The target was a bacterial cupin domain protein.

Target sequence: MKNLYTPPRPEPIDEFIEVLAGSGRTRVERIISRGQASPEGFWYDQDEHEFVAVLQGAARLRLQAPDEEVVLGPGDHLTIHAHRRHRVEWTSPDEPTIWLAVFYADASD

Starting binder sequence: NNKYALEVLKYLLRKLKNSSWEKDSFEKLAKQMKKQLKSAIKLLKKENNEETLEEAKEIVEEIKEVYKELFGEPYKELDEVLEEIEEMQ

Co-folded model of the target and the binder:
């Protein structure tokens, strides 16, 4: 049994990403941010849909089409559909932000 | 014994494949880095020999510099990738 709130040891300096599970075109990741944000001009534009939740910490996302700012604290979540551009504008530098993300694709016919 | 290196390099490749950059100069660097990542992954999947491992190491060193230019800070897990490659030599 593992715990999503237990940080890796030693604690990494960089944003930490861990694949927890996956099969086919689905994967589950834990992401730990410590003040990292998307650099100027960078946008995520993914082939997969993404369900993302913040379990701990705080973050702010910017999404396009429509233009939307989303502030996330513990328990908050959203689904970002494929090719909806988004960026991480801010993550709290005062505490770790723990994300749980599920990437998935449309079902095959 | 290059599983960790492959996972780090594949992660970075996915991140770049799943992104875009507003500045054309950064988009060109991202394209360059994607090619370098694909090359390094391909080399590390081959049977390990001194020439292949040295070539992969050189490409990873270049990737470190391109990452820093694009993201504004080093990605220290790439230092661990280099250490893993060196341990295989």
């Amino acid at each position: 049994m593992k715990n999503l709130y237990t940080p890796p040891r030693p604690e990494p300096i960089d944003e930490f990403i861990e694949v927890l599970a996956g099969s086919g075109r689905t994967r589950v990741e834990r992401i730990i941010s410590r003040g990292q944000a998307s650099p100027e001009g960078f946008w995520y534009d993914q082939d997969e849909h993404e369900f993302v939740a913040v379990l701990q910490g705080a973050a702010r996302l910017r999404l396009q089409a429509p233009d939307e700012e989303v502030v996330l604290g513990p328990g908050d979540h959203l689904t970002i559909h494929a090719h909806r551009r988004h960026r991480v504008e801010w993550t709290s530098p005062d505490e770790p932000t723990i994300w749980l993300a599920v990437f998935y694709a449309d079902a095959s016919d | 014994n290059n599983k960790y290196a492959l996972e780090v390099l594949k992660y970075l490749l996915r991140k770049l494949k799943n992104s875009s950059w507003e500045k054309d100069s950064f988009e060109k660097l991202a394209k360059q880095m994607k090619k370098q990542l694909k090359s390094a992954i391909k080399l590390l999947k081959k049977e390990n020999n001194e020439e292949t491992l040295e070539e992969a190491k050189e490409i990873v060193e270049e990737i470190k510099e391109v990452y820093k230019e694009l993201f504004g800070e080093p990605y220290k897990e790439l230092d661990e990738v280099l250490e893993e490659i060196e341990e295989m030599q």

All structures were computed models, and the binding outcomes were predicted from them rather than measured.

The first mutant carried S19G, in the binder's short strand, where the serine rested against the target's F42. It ranked far lower than the starting design, which remained the template. The mutant could not be placed reliably on the target. Glycine has no side chain to offer F42 and makes a backbone more flexible, so it may have loosened the strand.

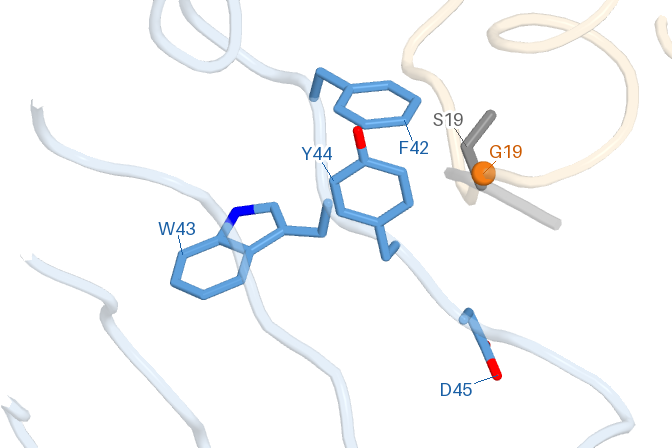
S19G is shown with the old side chain in gray, the new residue in orange, and target residues F42, W43, Y44 and D45 in blue. In every panel, a dashed line is a polar contact in that particular model; the discussion ignores those that don't recur across predictions.

S20V changed the neighboring serine, whose backbone was hydrogen-bonded to that of the target's W43. This mutation was expected to enhance affinity greatly, and the mutant became the template. V20 kept the backbone bond and added packing against the target's R85. Valine's branched side chain favors an extended backbone, so it probably steadied the strand as well as covering more of the target.

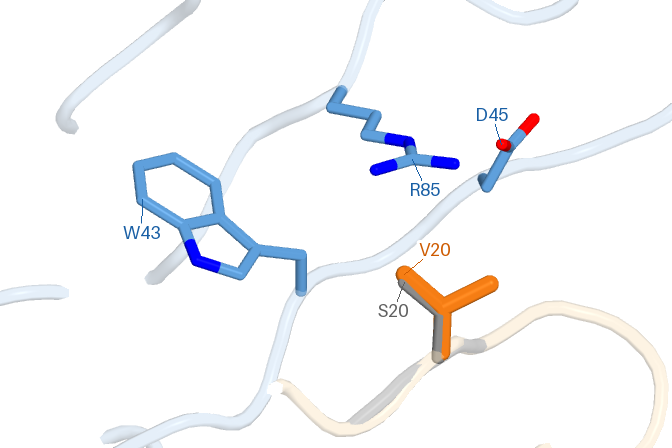
S20V is shown with target residues W43, D45 and R85.

In the binder's third helix, F71I replaced a ring that lay against the target's P39 and F42. The change was predicted to be severely damaging and was dropped. I71 only grazed P39, and the binder's E77 lost a backbone hydrogen bond to the target's D14. Although also hydrophobic, isoleucine likely lacked the reach and flat face needed to cover this patch.

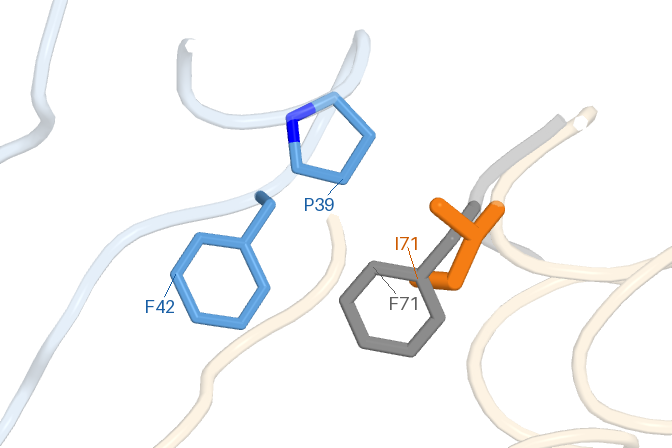
F71I appears beside the target's P39 and F42.

E22W altered the loop just after the binder's strand. The glutamate made a backbone-to-backbone hydrogen bond with the target's G41, packed against G41 and W43, and hydrogen-bonded to W43. The mutant ranked far below the template, and its modeled position was too uncertain for contacts to be read. A bulky indole may have been unable to reproduce the glutamate's fit and polar bonding.

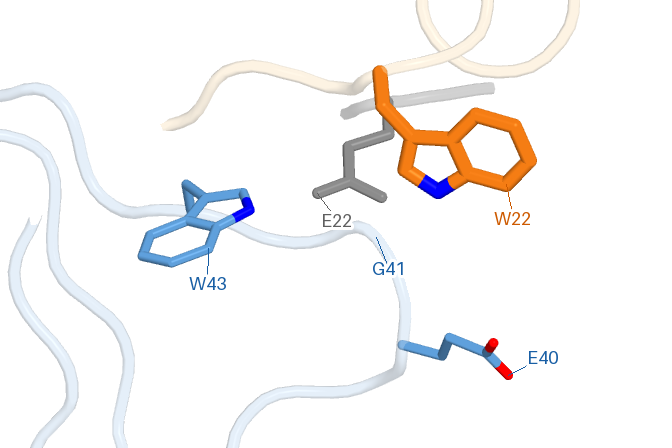
E22W is drawn with E40, G41 and W43 of the target.

K38E reversed a charge in the binder's second helix, at a position with no persistent target contact. It was predicted to be tolerated, without benefit, and was not kept. E38 also stayed clear of the target, which probably explained the neutral result despite a few shifted contacts elsewhere.

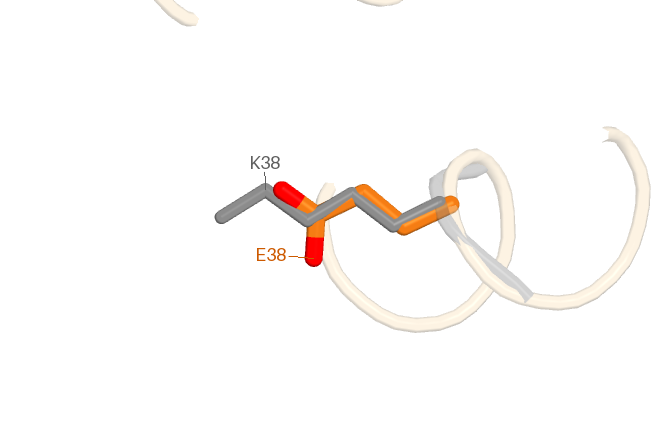
K38E is shown with no target residue near enough to draw.

At the end of the binder's first helix, N18L replaced an asparagine that packed against the target's Q46 and shared a backbone hydrogen bond with D45. Leucine was expected to reduce affinity, so the template stood. L18 retained both contacts and added one with the target's Y44, while the binder's K76 lost packing against the target's D14 amid other shifts. These contacts did not clearly explain the decline, though a purely hydrophobic group may have been a poor match for the polar loop around Q46.

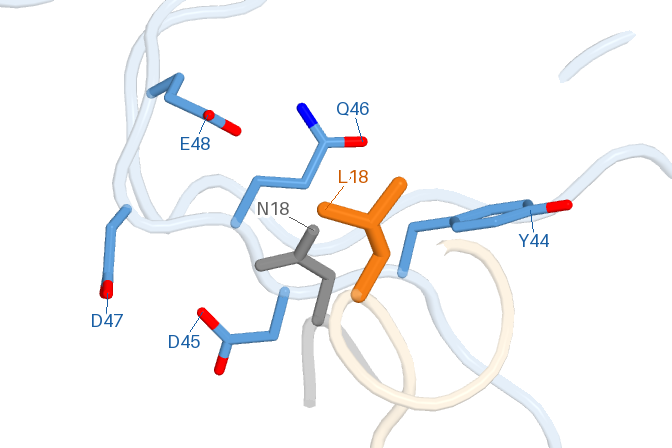
N18L is shown among target residues Y44, D45, Q46, D47 and E48.

E73L changed a binder loop residue that only brushed the target's Q36. The mutant ranked about level with the template and was set aside. L73 made no lasting target contact, suggesting that neither side chain contributed much at this edge of the interface.

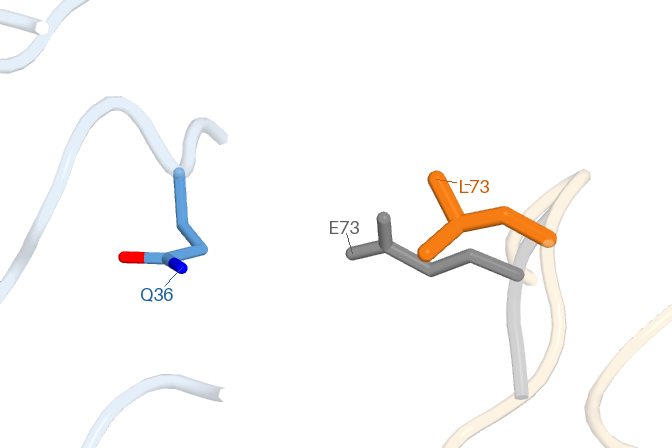
E73L appears with the target's Q36.

E22N put a shorter, neutral side chain in place of the glutamate that engaged the target's G41 and W43. It was expected to hurt substantially, and E22 stayed. No dependable binding arrangement emerged. Since both a larger and a smaller replacement had fared poorly, glutamate's particular length and hydrogen bonding seemed to matter.

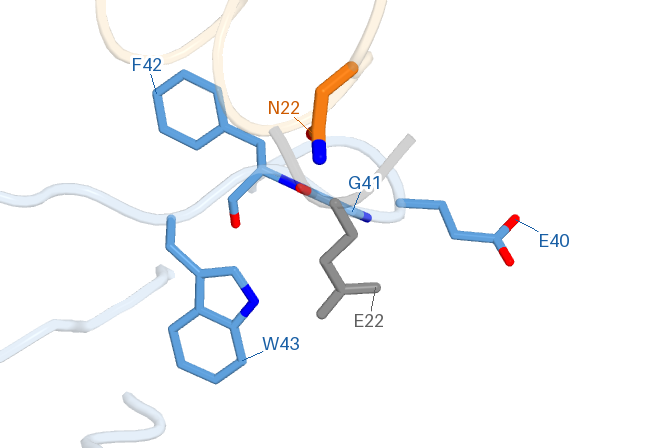
E22N is laid onto the earlier design's pose, with target residues E40, G41, F42 and W43.

R14P fell in the binder's first helix, where the arginine formed a salt bridge with the target's E29 and lay against R27 despite their like charges. The mutation was predicted to be highly damaging and was discarded. The model gave no trustworthy placement for this binder. Proline cannot form the salt bridge and lacks the backbone NH used in helical hydrogen bonds, so lost charge, a distorted helix or both could have been responsible.

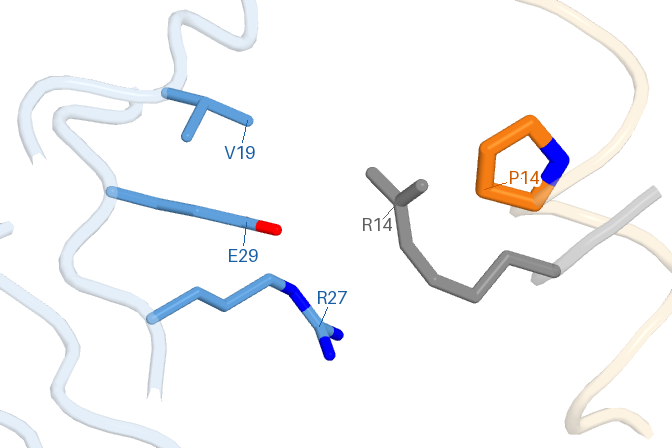
R14P is drawn with the target's V19, R27 and E29.

N18T exchanged the asparagine contacting the target's D45 and Q46 for another small polar residue. Predicted affinity was essentially unchanged, and the template kept N18. Threonine preserved the backbone bond to D45 and the packing against Q46, so the asparagine's amide appeared dispensable.

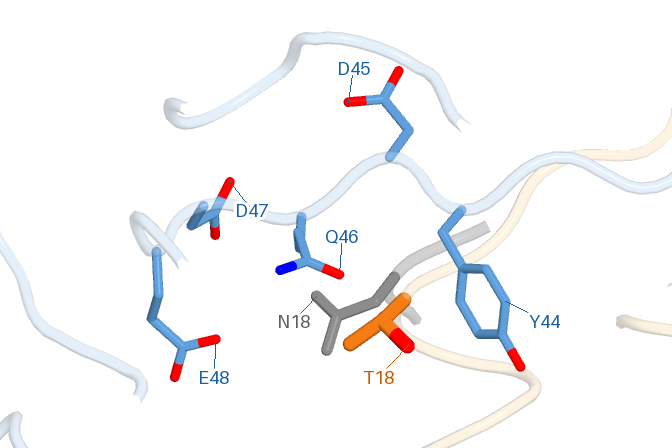
N18T is shown beside the target segment from Y44 to E48.

In the binder's second helix, F26Q replaced a phenylalanine that had no stable contact with the target. The mutation was predicted to be advantageous and joined S20V in the template. Q26 hydrogen-bonded to the backbone of the target's E40, and V20 gained packing against the target's D45. A new polar anchor on this loop plausibly outweighed the loss of two contacts, from binder F71 to target F42 and from binder E77 to target D14.

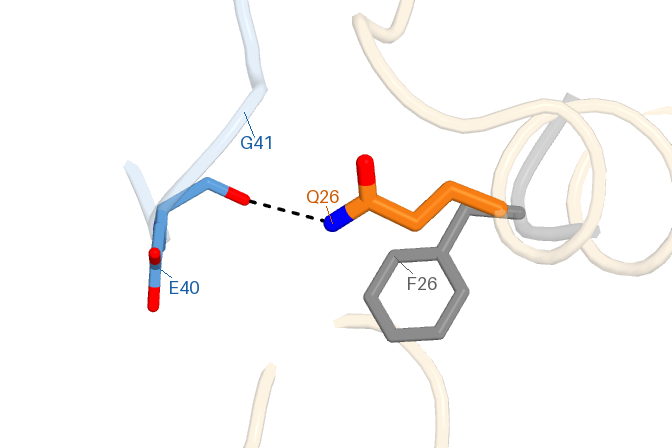
F26Q appears with target residues E40 and G41.

E22N was then made in the template containing Q26, where the glutamate still contacted the target's G41 and W43. The mutant ranked lower and was not retained. This time the complex could be interpreted: N22 kept the backbone bond and packing with G41 but lost both interactions with W43. Asparagine was probably too short to reach the tryptophan.

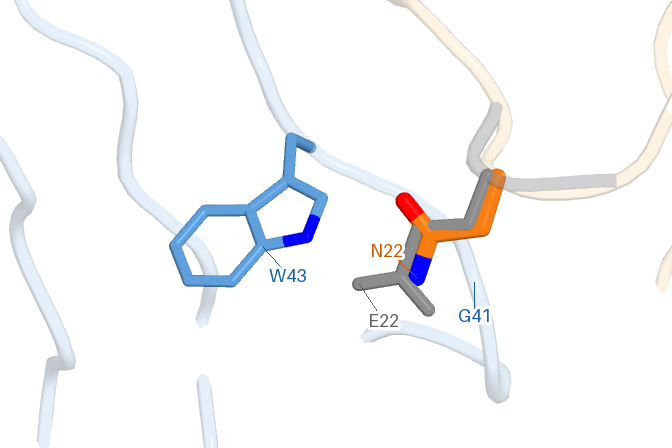
E22N is drawn with the target's G41 and W43.

K15F introduced a ring into the binder's first helix, where the lysine lay against the target's F42 and Y44. It was expected to reduce affinity, and lysine was retained. F15 touched the same aromatic residues, but the binder's R14 lost its salt bridge to E29, and the binder's Y75 lost contacts with the target's D14 and E15. The rigid ring may have displaced the binder where a flexible lysine had fitted easily.

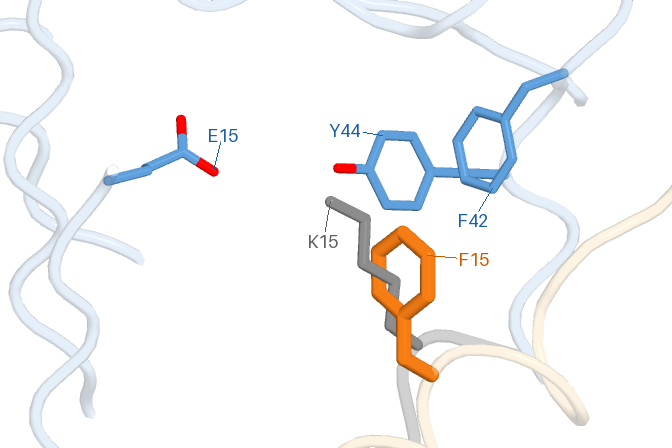
K15F is shown with E15, F42 and Y44 of the target.

One helical turn earlier, Y11Q replaced a tyrosine that packed against the target's I17. This change was expected to help and was carried into the template. Q11 maintained the packing and added a hydrogen bond to the I17 backbone. The binder's E77 also engaged the target's D14 again, although Y75 lost its bond to the target's E15 backbone. Glutamine likely suited this strand because it could both touch a side chain and satisfy an available backbone group.

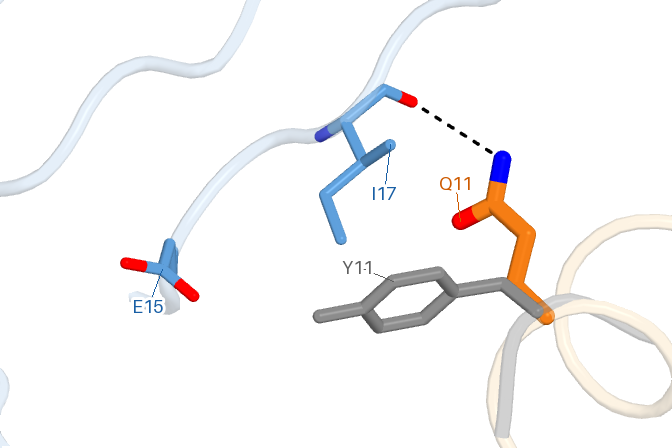
Y11Q appears beside target residues E15 and I17.

S19N enlarged the strand serine that sat against the target's F42. The mutant ranked lower, leaving the template unchanged. N19 still touched F42, but the binder's K15 left the target's F42 and Y44 and formed a salt bridge with E15. The larger residue may have crowded the lysine off the aromatic surface, at a cost that the new charge pair did not repay.

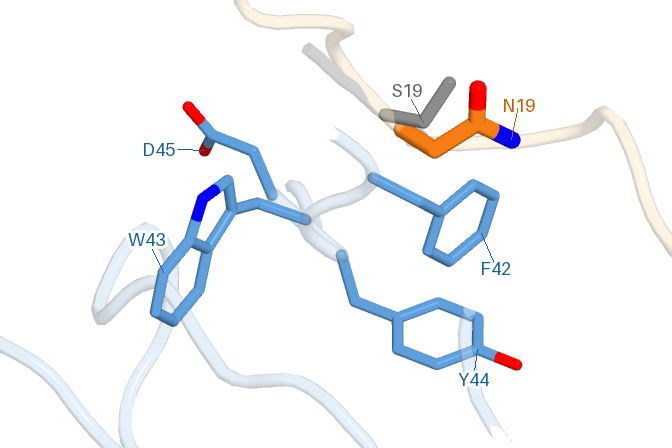
S19N is drawn with the target's F42, W43, Y44 and D45.

N18R placed a long, positive side chain where asparagine contacted the target's D45 and Q46. It was predicted to be tolerated but offered no clear gain and was not adopted. R18 kept those contacts, hydrogen-bonded to Q46, packed against the target's Y44 and F103, and formed a salt bridge with E50. Repulsion from the target's nearby R27, along with the cost of immobilizing a long side chain, may have canceled these additions.

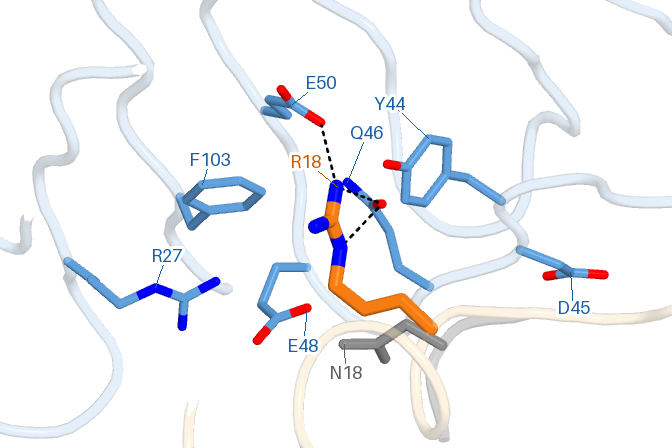
N18R is shown among target residues R27, Y44, D45, Q46, E48, E50 and F103.

The best design overall carried Y11Q+S20V+F26Q. It ranked far higher than the start, and its interface was modeled with confidence.

Final binder sequence: NNKYALEVLKQLLRKLKNSVWEKDSQEKLAKQMKKQLKSAIKLLKKENNEETLEEAKEIVEEIKEVYKELFGEPYKELDEVLEEIEEMQ

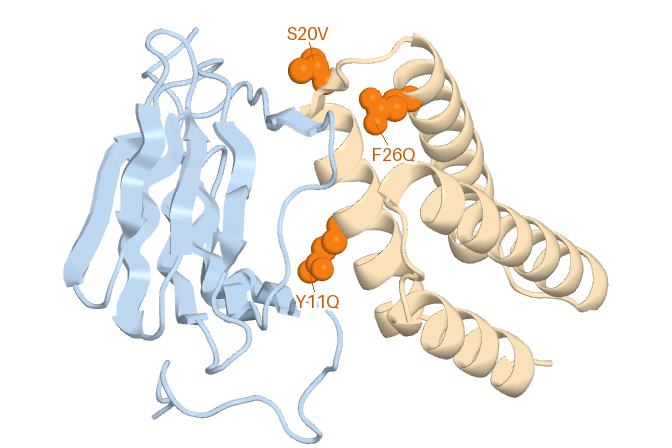
The whole final complex is shown with the target in pale blue, the binder in pale orange, and side chains that differ from the start as orange spheres.

Overall, the predictions favored a binder whose positions 18, 20 and 22 paired backbone to backbone with the target's D45, W43 and G41. Along that stretch they preferred a polar residue at 18, a small serine at 19, a strand-forming valine at 20 and a glutamate at 22 that reached W43. The target's patch of P39, F42 and Y44 was best met by a flexible lysine at 15 and an aromatic ring at 71, alongside W21, which was never varied. Glutamines at 11 and 26 supplied hydrogen bonds to the target's backbone, and arginine at 14 paired with E29.

The predictions argued against glycine in the binder's strand, proline in its first helix, leucine at 18, added bulk at 15 or 19, a shorter side chain at 71, and either tryptophan or asparagine at 22. Mutations at the peripheral positions 38 and 73 made little difference, and extra contacts alone did not ensure a higher rank.